The target, a 4-vinyl reductase (4VR) domain-containing protein from Myxococcota: MFKKSKSEANEPLVKGVAFRSVLTVAEEILGAEEFSRILMSMPIEERHMLQYTIVNTGWYPTSLYRYLLKVLHEESSEGGDELIRKIGAASIRRDVNGVYRMIFKVFSPETVFSVAGRMFTSYYSHGRLEIASGAGEATATYKGCFGFDRLMWIELAGCGEELILAAGGKKPRMDIIRGGDGPDCTMRLRWE

The starting design, a 63-residue minibinder: DEEEINEEIKELKKELLKLLYEYFDLFKEVGNSDDDDDFLILDKIYQEMREVVKKIIYLKKLK

Predicted starting complex, target first:
């Protein structure tokens, strides 16, 4: 590894609230026993960061976030991509800061999409999101999201589906149609 | 009258968007700081947003 060089100073970062949301909803979905087993399977340094160091407003390495999703994906008994997608949706439903509920009580899906780009940059240090929408359909274009991997995109797809449900859409489906394994991704959202 | 209520709701939605952008901008910038002033400002903006939402919901019930 592990050159603590100047190049590491520019590492992509994720807001602490994203980590804490994942940890909370993963425990709810998996149950305390399985969740504890998975945490205890981690090296001590990573486990200590996740359990004790991260605070909601802080910025932390995207590499640690990727590791968290990877372990949940690989070590859970029901696991796989579906678990990661469920975690994304549940994180929005949990609404740790309470901001999403206020937005959804008042705004149309179109207005929610118009603020989504600003919301994205408040949680991820690198990248941008633009949404082009129409009736029952939208295209989300993510660019320059350095540090992102396939599991992070699956989590975001789950987040997007839950946002549409909260905004009053029915039967949402968010599909990756381009990219989705690196810093760029295009998703198609459809709902009724 | 209903047109006045709709216009007031429209203005309140504009105010809510402004507060929402202020909230996200500050939340992004707070970082790993434990500055109590930043937390108090975030909470103040949050409470202002709550009050605006309450007003909008109330006005919608009057229609």
């Amino acid at each position: 590894m592990f050159k603590k060089s100047k190049s590491e100073a520019n590492e992509p970062l994720v807001k602490g609230v994203a980590f804490r949301s994942v940890l909370t909803v993963a425990e709810e979905i998996l149950g305390a026993e399985e969740f504890s087993r998975i945490l205890m399977s981690m090296p001590i340094e990573e486990r200590h960061m996740l359990q004790y160091t991260i605070v909601n407003t802080g910025w932390y390495p995207t590499s640690l976030y990727r590791y968290l999703l990877k372990v949940l994906h690989e070590e859970s008994s029901e696991g796989g991509d579906e678990l990661i997608r469920k975690i994304g949706a549940a994180s929005i439903r949990r609404d740790v800061n309470g901001v999403y509920r206020m937005i959804f009580k008042v705004f149309s899906p179109e207005t929610v999409f118009s603020v989504a780009g600003r919301m994205f940059t408040s949680y991820y240090s690198h990248g941008r999101l633009e949404i082009a929408s129409g009736a029952g359909e939208a295209t989300a274009t993510y660019k320059g999201c350095f540090g992102f991997d396939r599991l992070m995109w699956i989590e975001l797809a789950g987040c997007g589906e839950e946002l549409i449900l909260a905004a009053g859409g029915k039967k949402p489906r968010m599909d990756i149609i381009r990219g989705g394994d690196g810093p760029d991704c295009t998703m198609r959202l459809r709902w009724e | 009258d209903e047109e006045e209520i709709n216009e007031e709701i429209k203005e309140l939605k504009k105010e809510l968007l402004k507060l929402l952008y202020e909230y996200f901008d500050l939340f992004k910038e707070v970082g790993n700081s434990d500055d109590d002033d930043d937390f108090l400002i975030l909470d103040k903006i949050y409470q202002e947003m709550r009050e605006v939402v309450k007003k909008i919901i109330y006005l919608k019930k009057l229609k």

The site centered on a largely hydrophobic, helical face of the target, including Val99, Tyr100, Met102, Ile103, Val115 and Met119, with Phe107 and Arg118 alongside. Next to it, Lys15, Thr57 and Trp59 offered hydrogen bonds from strands and a loop. The binder met these surfaces with two helices and the loop between them. All structures and binding effects described here were computed, and none was measured at the bench. Each candidate was built on, and compared with, the best design so far, called the parent.

The first candidate made the swaps Leu20Ala, Phe24Ala, Lys28Arg and Ile56Val, and the predicted outcome for binding was essentially no change. On the first helix, both alanines gave up packing, against the target's Val115 and Arg118 respectively. Arg28 added hydrogen bonds to the target backbone at Thr121, Tyr124 and Ser125, though it lay near the like-charged target Lys6. Gains and losses may have cancelled, and the parent stayed.

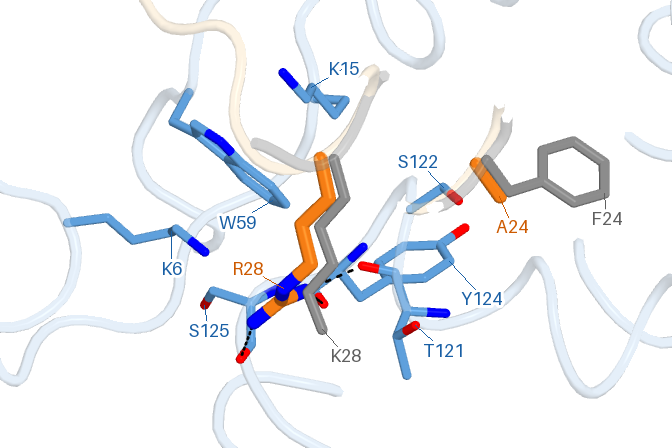
Lys28Arg and Phe24Ala near target Trp59, Thr121 and Ser122, with old side chains gray, new ones orange and target residues blue. Throughout, dashed lines are the polar contacts of just the one model drawn; a bond that most other predictions lack is treated as absent in the text.

The predicted affinity of the Phe24Met and Val30Ala candidate came out about even with the parent's. Methionine covered the target's Arg118 and Met119 as phenylalanine had, suggesting that a ring was not essential there. In the loop, Ala30 still touched target Thr57 and added a backbone hydrogen bond to Lys15. Neither swap was kept.

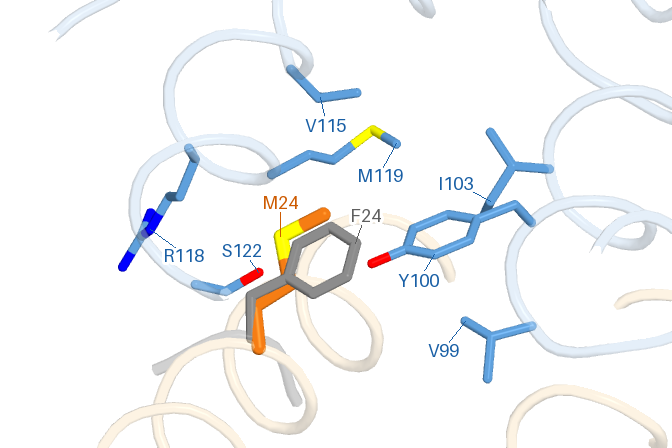
Phe24Met with target Val115, Arg118 and Met119.

With Leu16Tyr, Phe27Leu, Val30Gln and Gly31Gln, modelled affinity worsened. Tyr16 and Gln30 both gained contacts, but Leu27 no longer reached the target's Val17 and Thr57. Gln31 lost the backbone hydrogen bonds that glycine had made with that threonine. A side chain at this close approach may have pushed the loop away, though no swap was tested alone. The parent was retained.

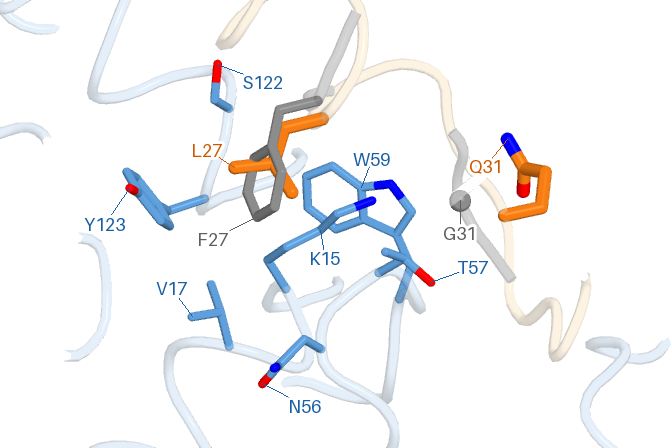
Phe27Leu and Gly31Gln with target Lys15, Val17, Thr57 and Trp59.

Tyr21Phe, Lys28Arg, Val30Met and Met49Glu were introduced together, and the predicted result was an improvement. Phe21 kept tyrosine's packing on target Val115 and Arg118. Arg28, whose guanidinium can donate hydrogen bonds in several directions, again reached the backbone of target Thr121, Tyr124 and Ser125. Met30 added a backbone bond to the target's Lys15, while Glu49, on the second helix, only grazed the surface. The added bonds plausibly helped, but arginine had also appeared in a neutral candidate, so the credit remained shared. All four swaps passed into the new parent.

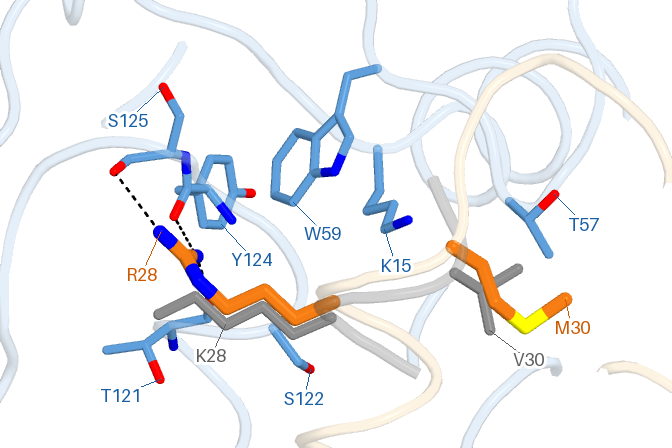
Lys28Arg and Val30Met with target Lys15, Thr57, Thr121, Tyr124 and Ser125.

Set against that parent, a candidate bearing Phe24Met, Phe27Val, Ile56Val and Ile57Trp came out far behind in predicted affinity. Val27 kept its backbone bond to target Lys15 but lost the ring's packing on Lys15, Val17 and Thr57. Trp57 found no steady contact where isoleucine had rested on target Met102. Since the other two swaps had appeared in neutral candidates, these losses were the likelier causes. The set was dropped.

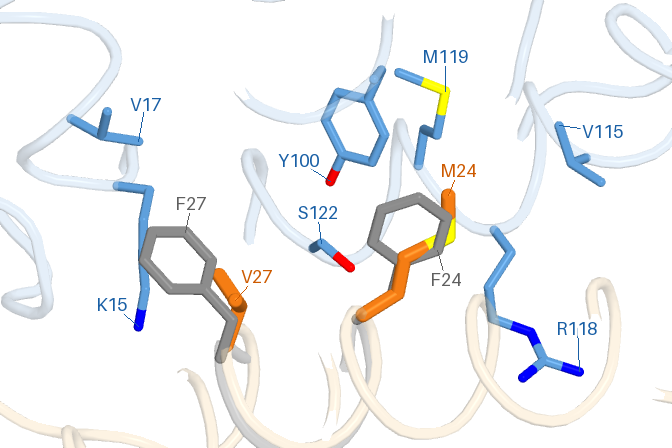
Phe24Met and Phe27Val with target Lys15, Val17, Arg118 and Met119.

Next came Leu20Val and Arg50Tyr, and computed affinity improved. The shorter Val20 remained on the target's Tyr100 and Ile103, exchanging Phe107 for Val115. Tyr50 covered target Met102 as well as Val99, which arginine had already touched. A compact branched residue and an aromatic ring may have fitted this hydrophobic face more closely, although their contributions were not separated. Both were carried forward.

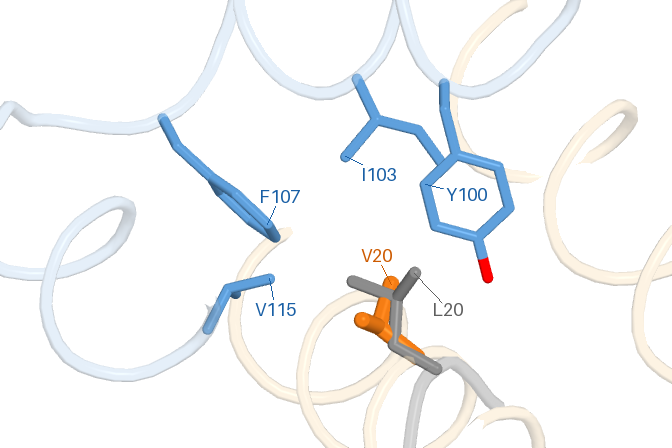
Leu20Val with target Tyr100, Ile103, Phe107 and Val115.

Another candidate combined Leu16Ile, Val20Met, Tyr23Trp and Glu49Pro, and the predicted outcome was a steep decline. Ile16 and Met20 kept their predecessors' partners, but Trp23 only brushed the target's Tyr100, against which tyrosine had packed. In the parent, Glu49 now hydrogen-bonded to that same residue, and proline removed the bond. Lacking an amide hydrogen, proline may also have distorted the second helix. Nothing was adopted.

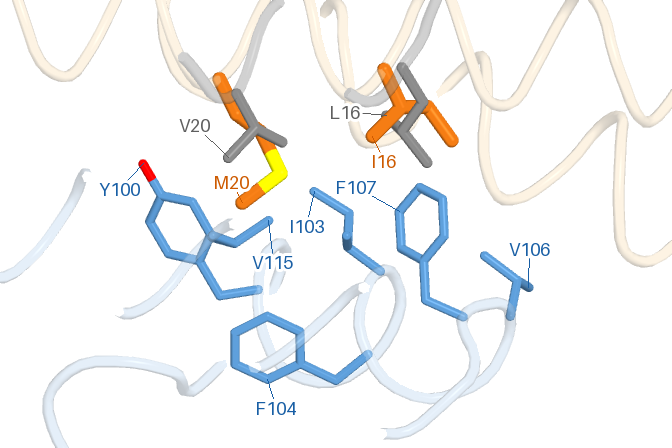
Val20Met and Leu16Ile with target Tyr100, Ile103, Phe107 and Val115.

For Asp36Asn with Phe39His, predicted affinity came out roughly level. Position 36 had no steady target contact in either form, and His39 loosened the contact that phenylalanine had made with target Thr57. This end of the second helix seemed to contribute little, and the parent stood.

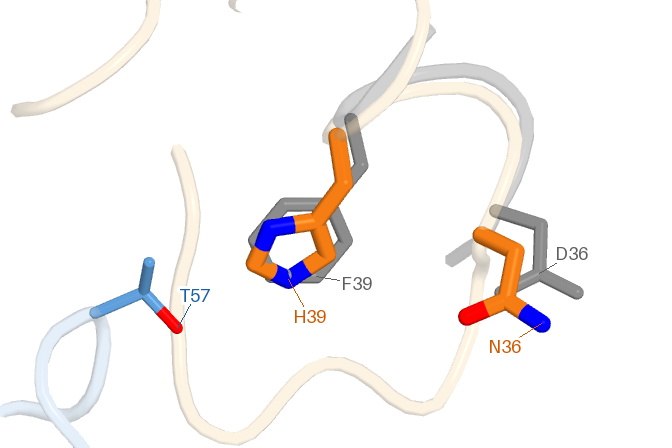
Phe39His and Asp36Asn with target Thr57.

Val20Met was then paired with Gly31Trp, and modelled affinity worsened. Met20 again kept valine's partners, so its contacts offered no clear explanation. Trp31 packed against the target's Lys3, Lys4, Leu13 and Trp59, but gave up glycine's backbone bond to Thr57. As with glutamine, a side chain here apparently cost the loop its close approach. The pair was discarded.

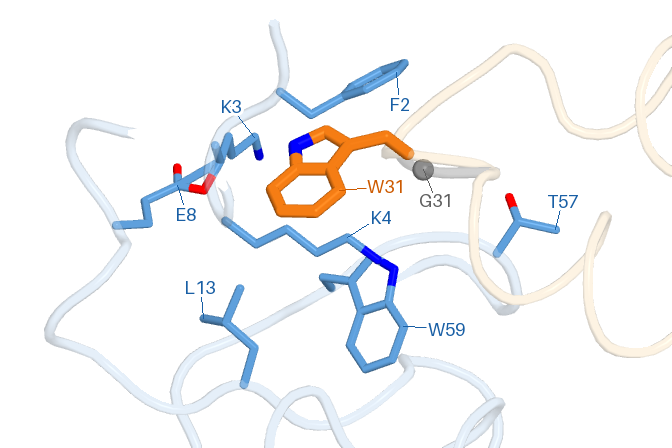
Gly31Trp with target Lys3, Lys4, Leu13, Thr57 and Trp59.

The swaps Val20Asp and Glu49Met brought a large decline in predicted binding. Asp20 formed a salt bridge with target Arg118 and a hydrogen bond to Tyr100, but lost valine's packing on Ile103 and Val115. Met49 gave up glutamate's bond to target Tyr100. Stripping water from a carboxylate in such greasy surroundings probably cost more than the new bonds returned, and the parent was kept.

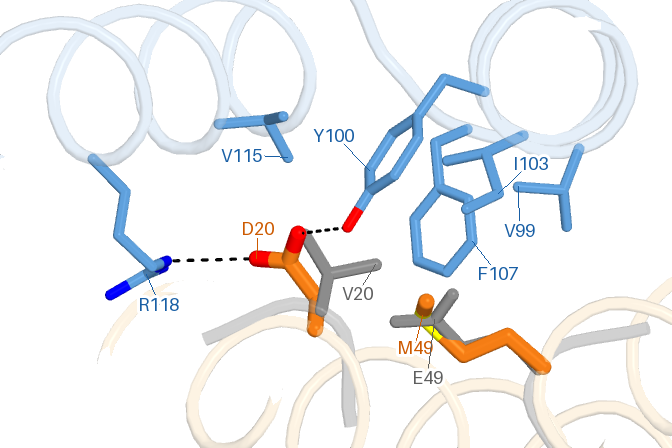
Val20Asp and Glu49Met with target Tyr100, Ile103, Val115 and Arg118.

A candidate with Val20Ser and Glu49Met came out behind the parent in computed affinity. Ser20 made only glancing contact with target Ile103, while Met49 packed on Met102 and Ile103 without bonding to Tyr100. Because the aspartate candidate shared Glu49Met, the smaller loss here suggested that position 20 tolerated a neutral polar group better than a negative charge. Neither swap was retained.

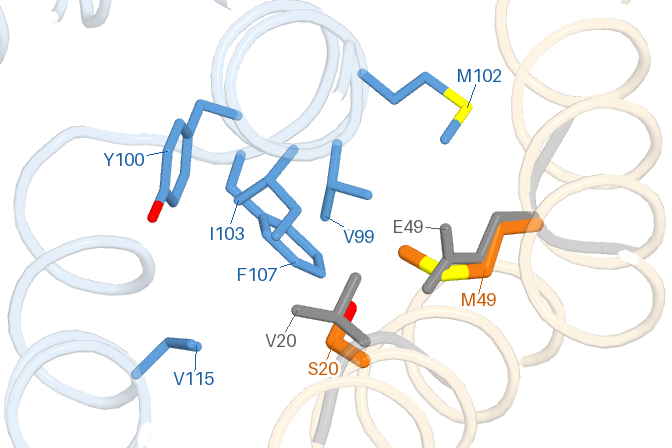
Glu49Met and Val20Ser with target Tyr100, Met102, Ile103 and Val115.

With Phe21Asp and Phe39Leu, predicted affinity worsened. Asp21 traded the ring's packing on target Ser114, Val115 and Arg118 for a salt bridge and a backbone bond to that arginine, and neighboring Val20 lost hydrophobic contacts too. Leu39 only skimmed target Thr57, as histidine had in a neutral candidate. That pointed to position 21, where charge pairing seemed a poor substitute for packing. The parent remained.

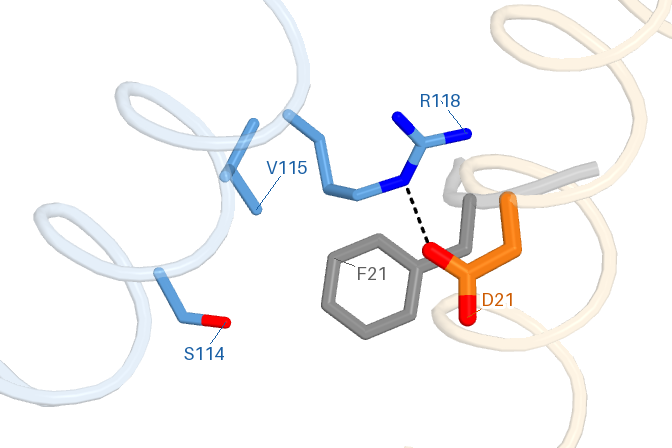
Phe21Asp with target Ser114, Val115 and Arg118.

Lys13Tyr, Asn32His, Tyr46Pro and Ile57Thr were made together, and the modelled outcome was a sharp decline. Tyr13 preserved a hydrogen bond to the backbone of target Val106, whereas His32 lost asparagine's bond to Trp59. Pro46 gave up tyrosine's bond to target Val99 and most of its packing on Val99 and Tyr100, and may have bent the helix. The binder's new Thr57 lost contact with target Met102. With several plausible causes of the drop, the whole set was left behind.

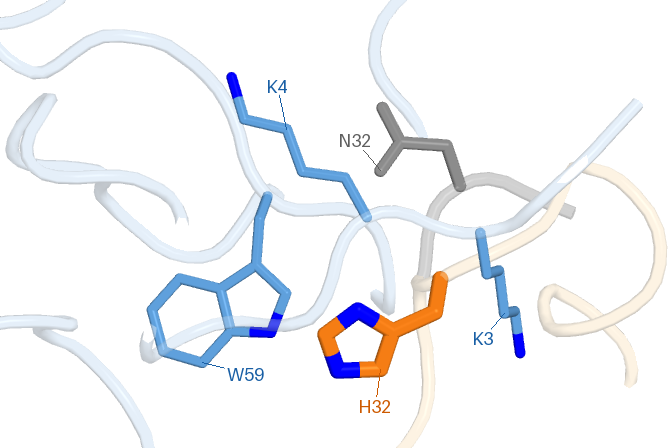
Asn32His, with the old binder laid onto the new pose, near target Lys3, Lys4 and Trp59.

The predicted affinity of the Leu17Gln and Asn32Ala candidate came out ahead. Gln17, on the first helix, kept leucine's contact with target Thr111 but not Phe107. In the loop, Ala32 lost the hydrogen bond to target Trp59 and sat only lightly against Val55, Thr57, Gly58 and Tyr60. The contacts did not explain the gain. Both swaps entered the new parent.

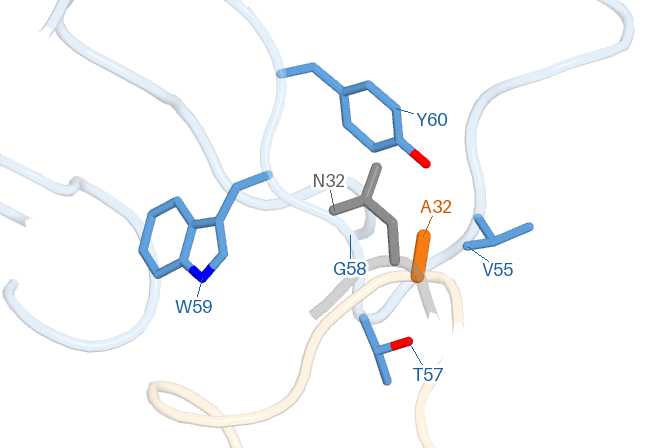
Asn32Ala with target Val55, Thr57, Gly58, Trp59 and Tyr60.

With Phe27Leu and Ile56Val, modelled affinity was about maintained. Leu27 kept its backbone bond and packing with target Lys15 while losing Val17 and Thr57, and Val56 touched target Val106 as isoleucine had. Leucine thus seemed adequate at 27, which cast further suspicion on the swaps that had accompanied it earlier, Gly31Gln among them. The parent was unchanged.

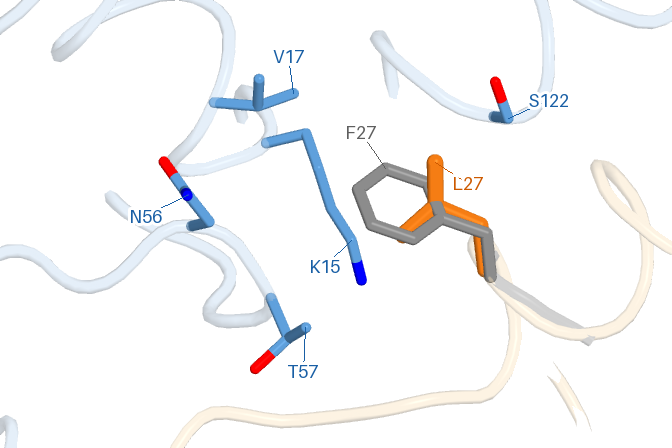
Phe27Leu with target Lys15, Val17 and Thr57.

The best design overall carried Leu17Gln, Leu20Val, Tyr21Phe, Lys28Arg, Val30Met, Asn32Ala, Met49Glu and Arg50Tyr. Its interface was modelled with confidence, and it was predicted to bind far better than the starting design.

Its sequence: DEEEINEEIKELKKELQKLVFEYFDLFREMGASDDDDDFLILDKIYQEEYEVVKKIIYLKKLK

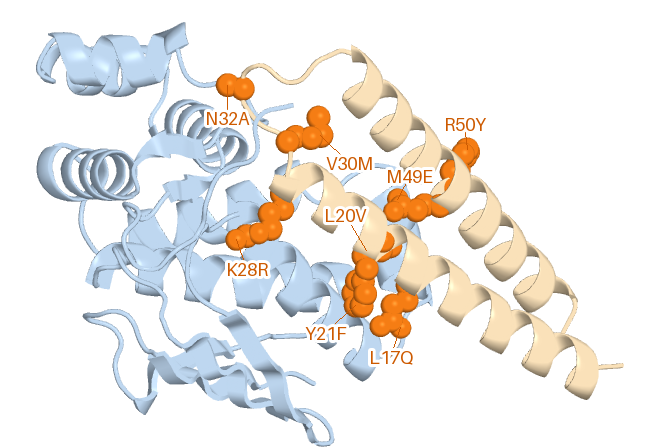
The whole final complex, with the target pale blue, the binder pale orange and side chains that differ from the start as orange spheres.

The predictions favored hydrophobic cover on the target's helical face: a compact valine at binder position 20 against Tyr100, Ile103 and Val115, and phenylalanine at 21 across Val115 and Arg118. On the binder's second helix, they favored Tyr46, Tyr50 and Ile57 over the target's Val99 to Met102, with Glu49 bonding to target Tyr100. Around the loop, they favored phenylalanine or leucine at 27, arginine at 28 to reach exposed target backbone, glycine at 31 beside target Thr57, and a small alanine at 32. Binder positions 24, 36, 39 and 56 appeared more forgiving. Most of these preferences were inferred from grouped swaps. On that evidence, the changes to avoid were methionine or serine at 20, valine at 27, a bulky side chain at 31, replacement of Glu49 or Ile57, proline within the second helix, and aspartate at 20 or 21, even when it formed a salt bridge with the target's Arg118.